Tuning a minibinder against aspartate kinase

The target is aspartate kinase from a Crocinitomicaceae bacterium, possibly a single domain of it: MITIKNHIENQLKKEPFLLENIRNGLINISSLARKIEPDLSAIIGRKVNVNAIIMAIKRMEIDEINKSRKIKKQLQKIGDITVRSGLIDYSFKNTYEFEKVSTKFNLSQLTKTNGFHTLSKGINETTIIISKNLESVFEKSLKNVACESKKENLSSISIQLPKSNTEVYGLYYSLLGIIAWKGISIVEVISTTNELTIILKEKDTASALEALMKMKNN

The starting minibinder is: HFSMFKGEMTVKDEETGKIKKYIFYAYSEDLVLFLLKRIERAYLKSSGGTSFEFKISLKEIKEER

The two are predicted to dock like this:
Amino acid sequence: MITIKNHIENQLKKEPFLLENIRNGLINISSLARKIEPDLSAIIGRKVNVNAIIMAIKRMEIDEINKSRKIKKQLQKIGDITVRSGLIDYSFKNTYEFEKVSTKFNLSQLTKTNGFHTLSKGINETTIIISKNLESVFEKSLKNVACESKKENLSSISIQLPKSNTEVYGLYYSLLGIIAWKGISIVEVISTTNELTIILKEKDTASALEALMKMKNN
Amino acid sequence: HFSMFKGEMTVKDEETGKIKKYIFYAYSEDLVLFLLKRIERAYLKSSGGTSFEFKISLKEIKEER
């Protein structure tokens, strides 16, 4: 059996920015309810009172505020923020050619070099992030391998996370959402147990930090 | 040859005593200074009557062999 609350909850989960704007009081709930009513009435098989839809949305707003409060408490526990600028992001397909050259180049030795940042090997693609002081040495070692992309003038923002095992998923969503709400493109997200690193363009670093600072202090 | 600069800012909330730390590494002293000043300004604009104590340092990191 589909309830009004269950349907509205499922529909609004598909539009997370709309849900966020509802939580922030930016949406005319009556207008939204009138927009939802025809489809909901068809699904349920009877005409649904628009006021019942309004009340269901308002109850969902309260639930979202409570979830947000729990996440904000976790955000107040995040530790140091470290920024590194002057990064270059390289992407390669995991072809035989790439694997042969990367074996000869000895990527394990690269990871020990000052200026190395991250190596992330996926099933089909490898991403390598370095500081620009390594650019010439790195590119000489791999010059005969086609690079899928090279992105320069990047910064990393590394956030020390609380050691709690609870609500980590919601914490990542909140941190990334702050960046997304500012219209800032994220180049890479790198996560370990106690550290979240966001790679973005150098020009966006100050705006991203300011947004994180405001959340960290609220 | 690139000179690395390290900026560090410690912010103490004088009401709660809580301390927050920001660390910046860049190949431009101006970029580190810009980031430090931007964050400091954001704290001062958002204070709402809360006092913050700032401890700020900026230095060039010399490569060691």

The binder's second strand pairs with the target strand running through Ile81, Val83 and Ser85. Its helix lies against the target helix bearing Ala206, Leu209, Glu210 and Met213, while its Phe2 and Tyr27 meet the target's Lys132 and Asn133. Throughout, residues numbered up to 65 are the binder's, and higher numbers are the target's.

All structures and binding effects here come from computation, not experiment. Each design mutates the reference, the best design so far, and is compared with it.

The first design, Y25E + F34K, brings a large predicted loss. In the reference, Tyr25 lies against Thr82 and Arg84, and Phe34 covers Ala206. With both rings replaced by charged groups, the binder cannot be placed reliably, so there are no new contacts to interpret.

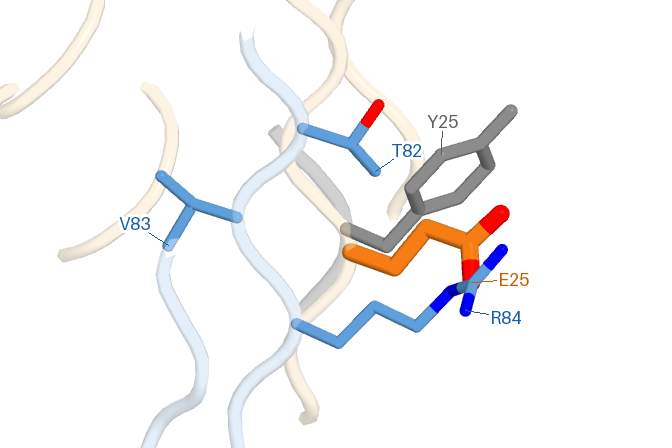
Y25E beside Thr82, Val83 and Arg84, with the old side chain gray, the new one orange and target residues blue. Dashes in these pictures mark polar contacts in a single prediction; the description keeps to bonds found in a majority of the models.

Y25E + L31M is expected to be a much weaker binder. Glu25 keeps the strand pairing and forms a salt bridge with Arg84, but loses Thr82 and one backbone hydrogen bond to Ser85. Met31, like the leucine, only grazes Ser85.

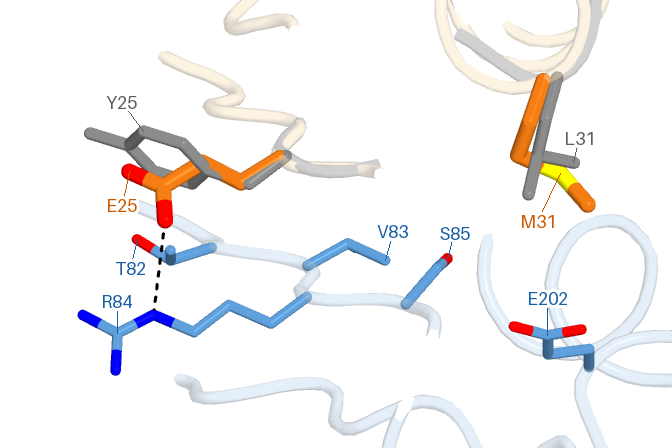
Y25E + L31M with Thr82, Arg84, Ser85 and Glu202.

L35P + R38Q gives a large predicted loss. Leu35 rests on Thr205 and Ala206, whereas proline merely brushes Leu209 and may distort the helix. Gln38 keeps Ala206 but gives up the salt bridge to Glu210, and Phe34 slips off Ala206.

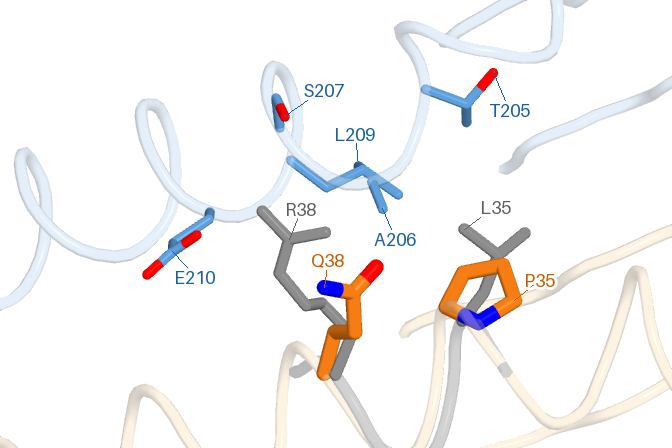
L35P + R38Q near Thr205, Ala206, Leu209 and Glu210.

With Y25R + S46F, the predicted loss is large. Ser46 has no lasting target contact to lose, while Arg25 would trade a ring for a positive charge beside Arg84. Repulsion is plausible, but no dependable placement emerges to confirm it.

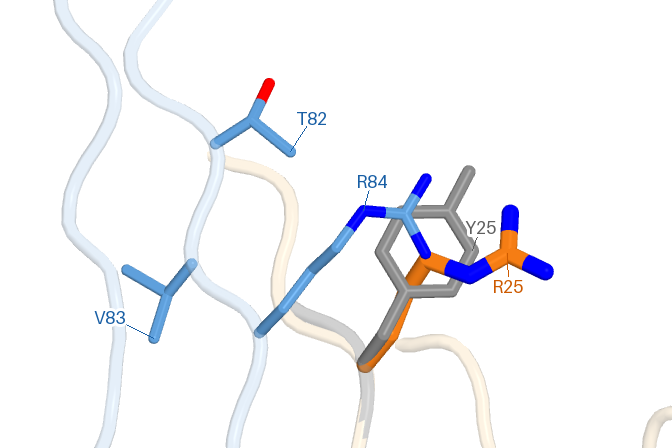
Y25R laid onto the reference's pose, beside Thr82, Val83 and Arg84.

Y25E + A42T is expected to be a far weaker binder. Thr42 reaches Met213, which alanine scarcely touches, and Glu25 again gains the Arg84 salt bridge while losing Thr82. Tyr25 is never mutated alone, but the recurring losses suggest that charge cannot replace its broad, flat ring.

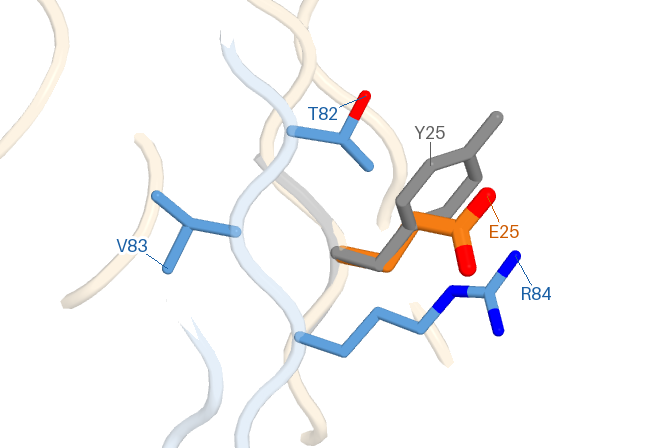
Y25E with Thr82, Val83 and Arg84.

K20V + E63L is expected to be a stronger binder. Val20 gives up the lysine's hydrogen bond to the Gln76 backbone but still touches Lys216, now without a like charge, which may ease repulsion. Leu63 meets Asn133, where glutamate made no stable contact, and Tyr27 gains Gly86. This design becomes the reference.

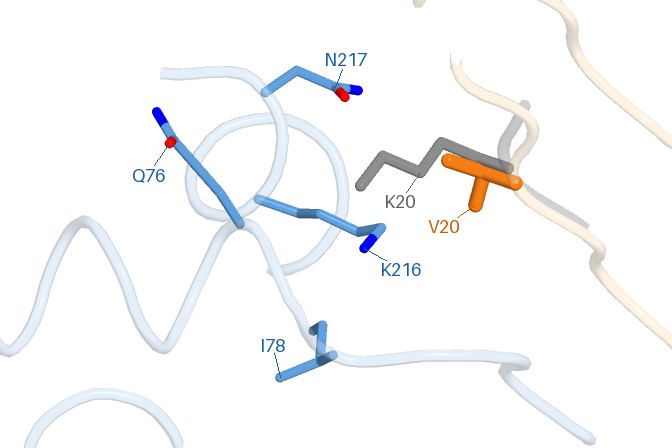
K20V near Gln76, Ile78 and Lys216.

I23L + A26L produces a large predicted loss. Leu23 keeps isoleucine's contacts, while Leu26 presses against Val83, Arg84 and Ser85, where alanine only skims Ser85. The binder shifts, and Tyr27 loses its packing against Asn133, as does Phe34 against Ala206. The added bulk may be wedging the partners apart.

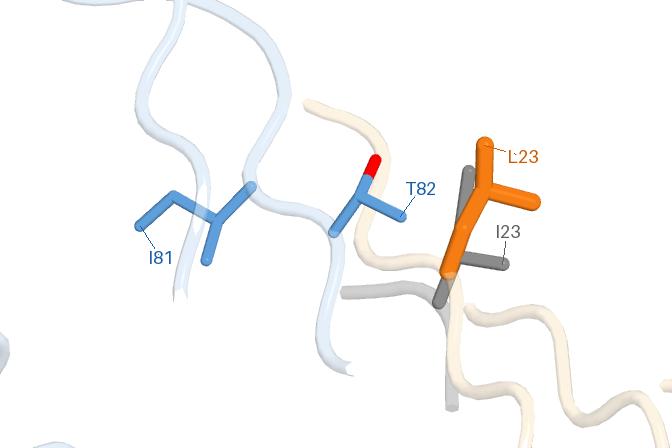
I23L beside Ile81 and Thr82.

F24W is expected to be a weaker binder. Phe24 bridges Val83 on the target's strand and Leu209 on its helix. Tryptophan keeps Val83 and hydrogen-bonds to Ser85 but leaves Leu209, while Phe34 loses Ala206 and Leu35 loses Thr205. Despite new contacts elsewhere, the larger ring seems to unsettle the helix.

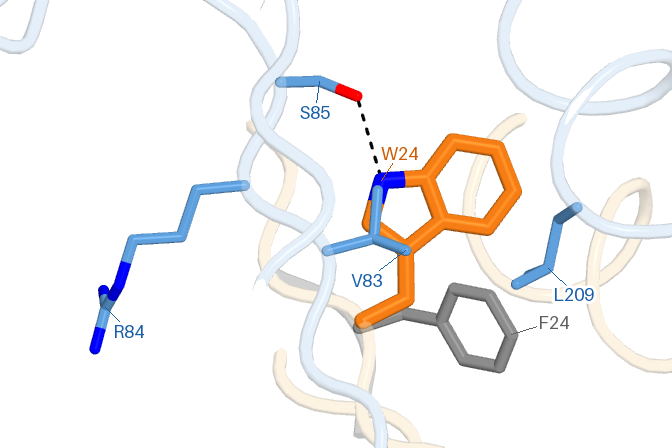
F24W among Val83, Ser85 and Leu209.

L63A leaves predicted binding essentially unchanged, and the reference keeps Leu63. Alanine no longer reaches Asn133, so that contact appears dispensable. This hints that K20V mattered more in the earlier pair.

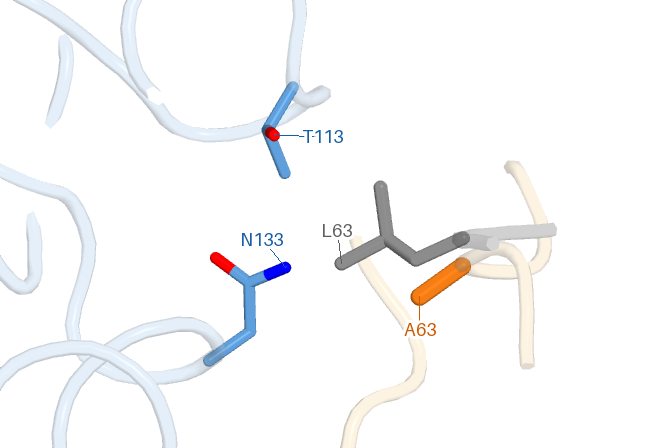
L63A near Thr113 and Asn133.

A design with F24T + A42T shows a large predicted loss. Thr24 retains Val83 but falls short of Leu209, and position 42 moves from Glu210 to Met213. The binder shifts, losing Val20's contact with Lys216 and Tyr43's hydrogen bond to Asn217. A gap left by the ring is one likely cause, though Thr42 may contribute.

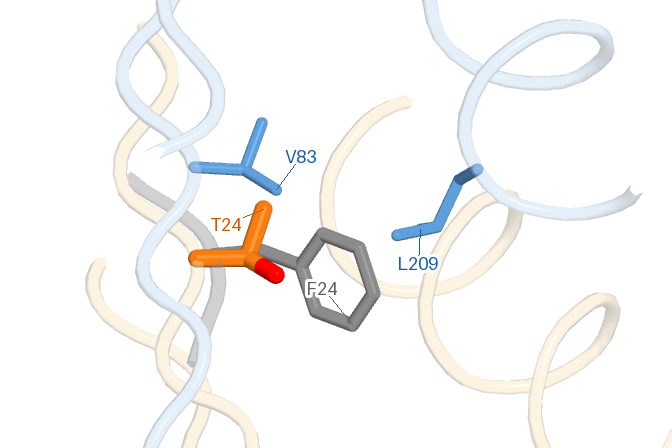
F24T with Val83 and Leu209.

I23T + Y27F yields a predicted gain and becomes the reference. Thr23, β-branched like isoleucine and so suited to a strand, preserves the backbone bonds to Ile81 and Val83 and the contact with Thr82. Phe27 loses the hydrogen bond to Asn133 but lies against Gly86, Ser131, Lys132 and Asn133. Lys21 gains a backbone bond to Asp80, while Tyr25 loses one to Ser85. Neither mutation can be credited alone.

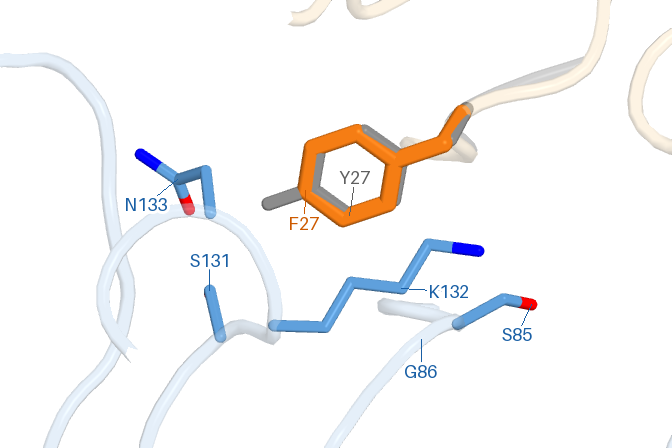
Y27F among Gly86, Ser131, Lys132 and Asn133.

F2Y + F24Y is expected to be a much weaker binder. Both rings keep their partners, Lys132 and Asn133 for position 2 and Val83 and Leu209 for position 24. Phe34 loses Ala206 and Leu63 loses Thr113, which hardly explains so large an effect. Burying a hydroxyl between nonpolar side chains at position 24 may be costly.

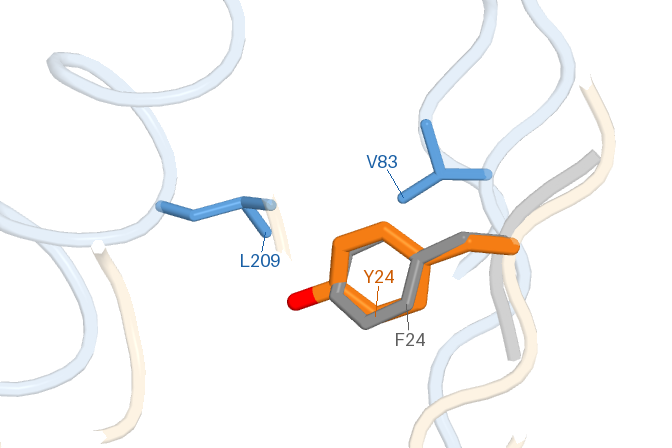
F24Y between Val83 and Leu209.

R38I brings a predicted gain. Arg38 touches Ala206 and forms a salt bridge with Glu210, whereas isoleucine fits against Ala206, Leu209 and Glu210. Tyr22 also gains Met213 and a hydrogen bond to Lys216, and Tyr25 recovers its bond to Ser85. Nonpolar packing seems worth more here than a salt bridge that must compete with water. The mutation joins the reference.

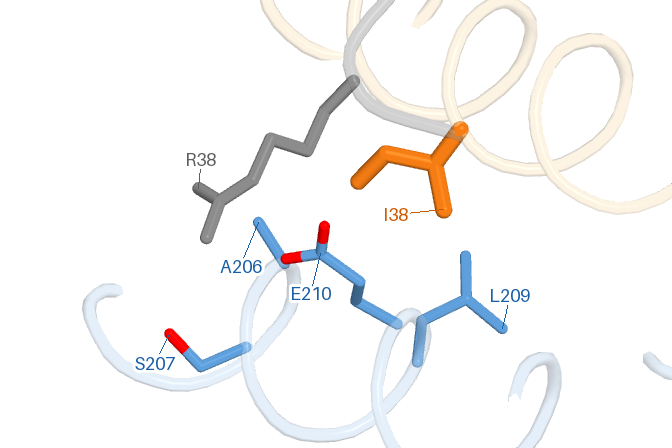
R38I against Ala206, Leu209 and Glu210.

I39F + L63F is expected to be a weaker binder. Phe39 keeps isoleucine's partners, Leu209 and Met213, and Phe63 adds Asn114 to Thr113 and Asn133. However, Phe24 loses Leu209, Tyr22 loses its bond to Lys216, and Lys21 no longer rests against Asp80. A ring at position 39 may crowd its neighbors.

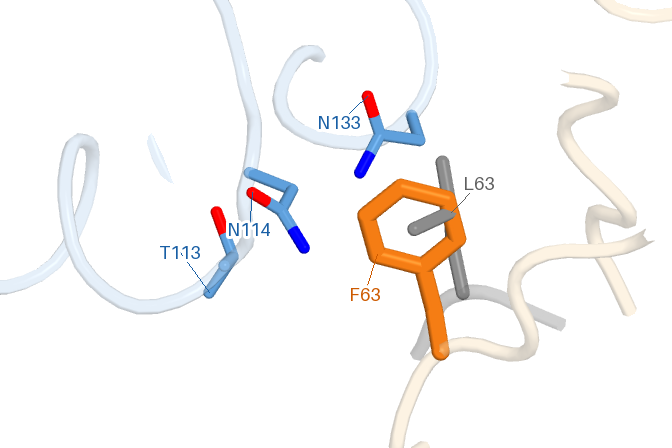
L63F near Thr113, Asn114 and Asn133.

F27Y + L63F makes no appreciable predicted difference, so the reference stands. The restored Tyr27 hydrogen-bonds to Ser131 and Asn133, while Phe63 trades Thr113 for Asn114. Unless the effects cancel, either ring serves at position 27, and Phe39 is the likelier cause of the preceding loss.

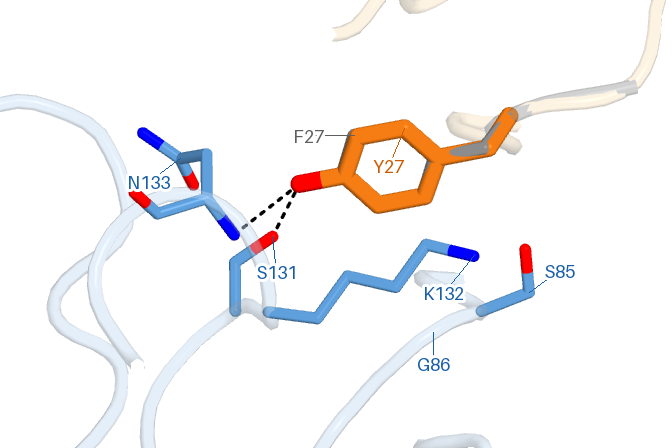
F27Y with Gly86, Ser131, Lys132 and Asn133.

For F2L + V20R, predicted binding stays about level, and neither mutation is kept. Leu2 retains Lys132 and Asn133. Val20 by now only skims Gly79 and Asp80, whereas Arg20 contacts Gly79 and hydrogen-bonds to the Ile78 backbone, while Lys18 loses its bond to Gln76. A positive charge at position 20 thus seems tolerable when it makes no close approach to Lys216.

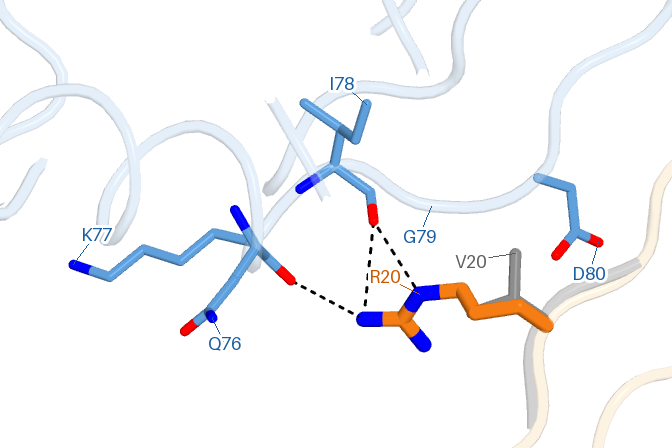
V20R near Gln76, Ile78, Gly79 and Asp80.

The best design overall carries K20V + I23T + Y27F + R38I + E63L. It is expected to be a much stronger binder than the start, and its interface is modelled with confidence.

Its sequence is: HFSMFKGEMTVKDEETGKIVKYTFYAFSEDLVLFLLKIIERAYLKSSGGTSFEFKISLKEIKLER

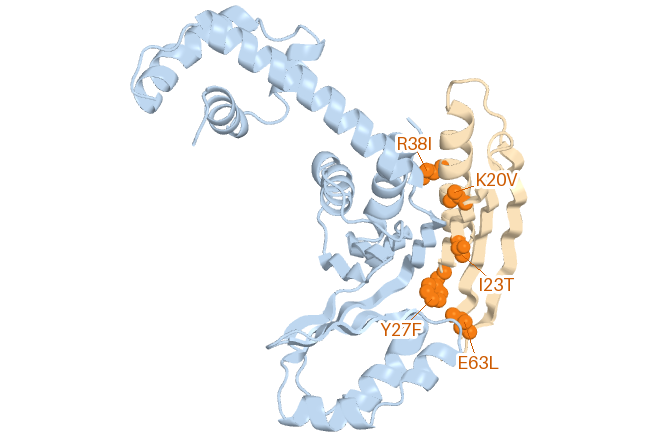
The final complex, with the target pale blue, the binder pale orange and side chains that differ from the start as orange spheres.

The predictions favor a binder that pairs its strand, through positions 21, 23 and 25, with the target's Ile81, Val83 and Ser85. Along that strand they favor a β-branched residue at 23, phenylalanine at 24 between Val83 and Leu209, tyrosine at 25 over Thr82 and Arg84, and a small residue at 26. On the helix they favor Phe34 and aliphatic side chains at 35, 38 and 39, covering Ala206, Leu209 and Met213. Either phenylalanine or tyrosine suits position 27 beside Lys132 and Asn133, and positions 2, 20 and 63 look more forgiving.

Although mostly judged from paired mutations, the predictions argue against charge at 25, a resized or more polar side chain at 24, extra bulk at 26 or 39, proline in the helix, and positive charge close to Lys216.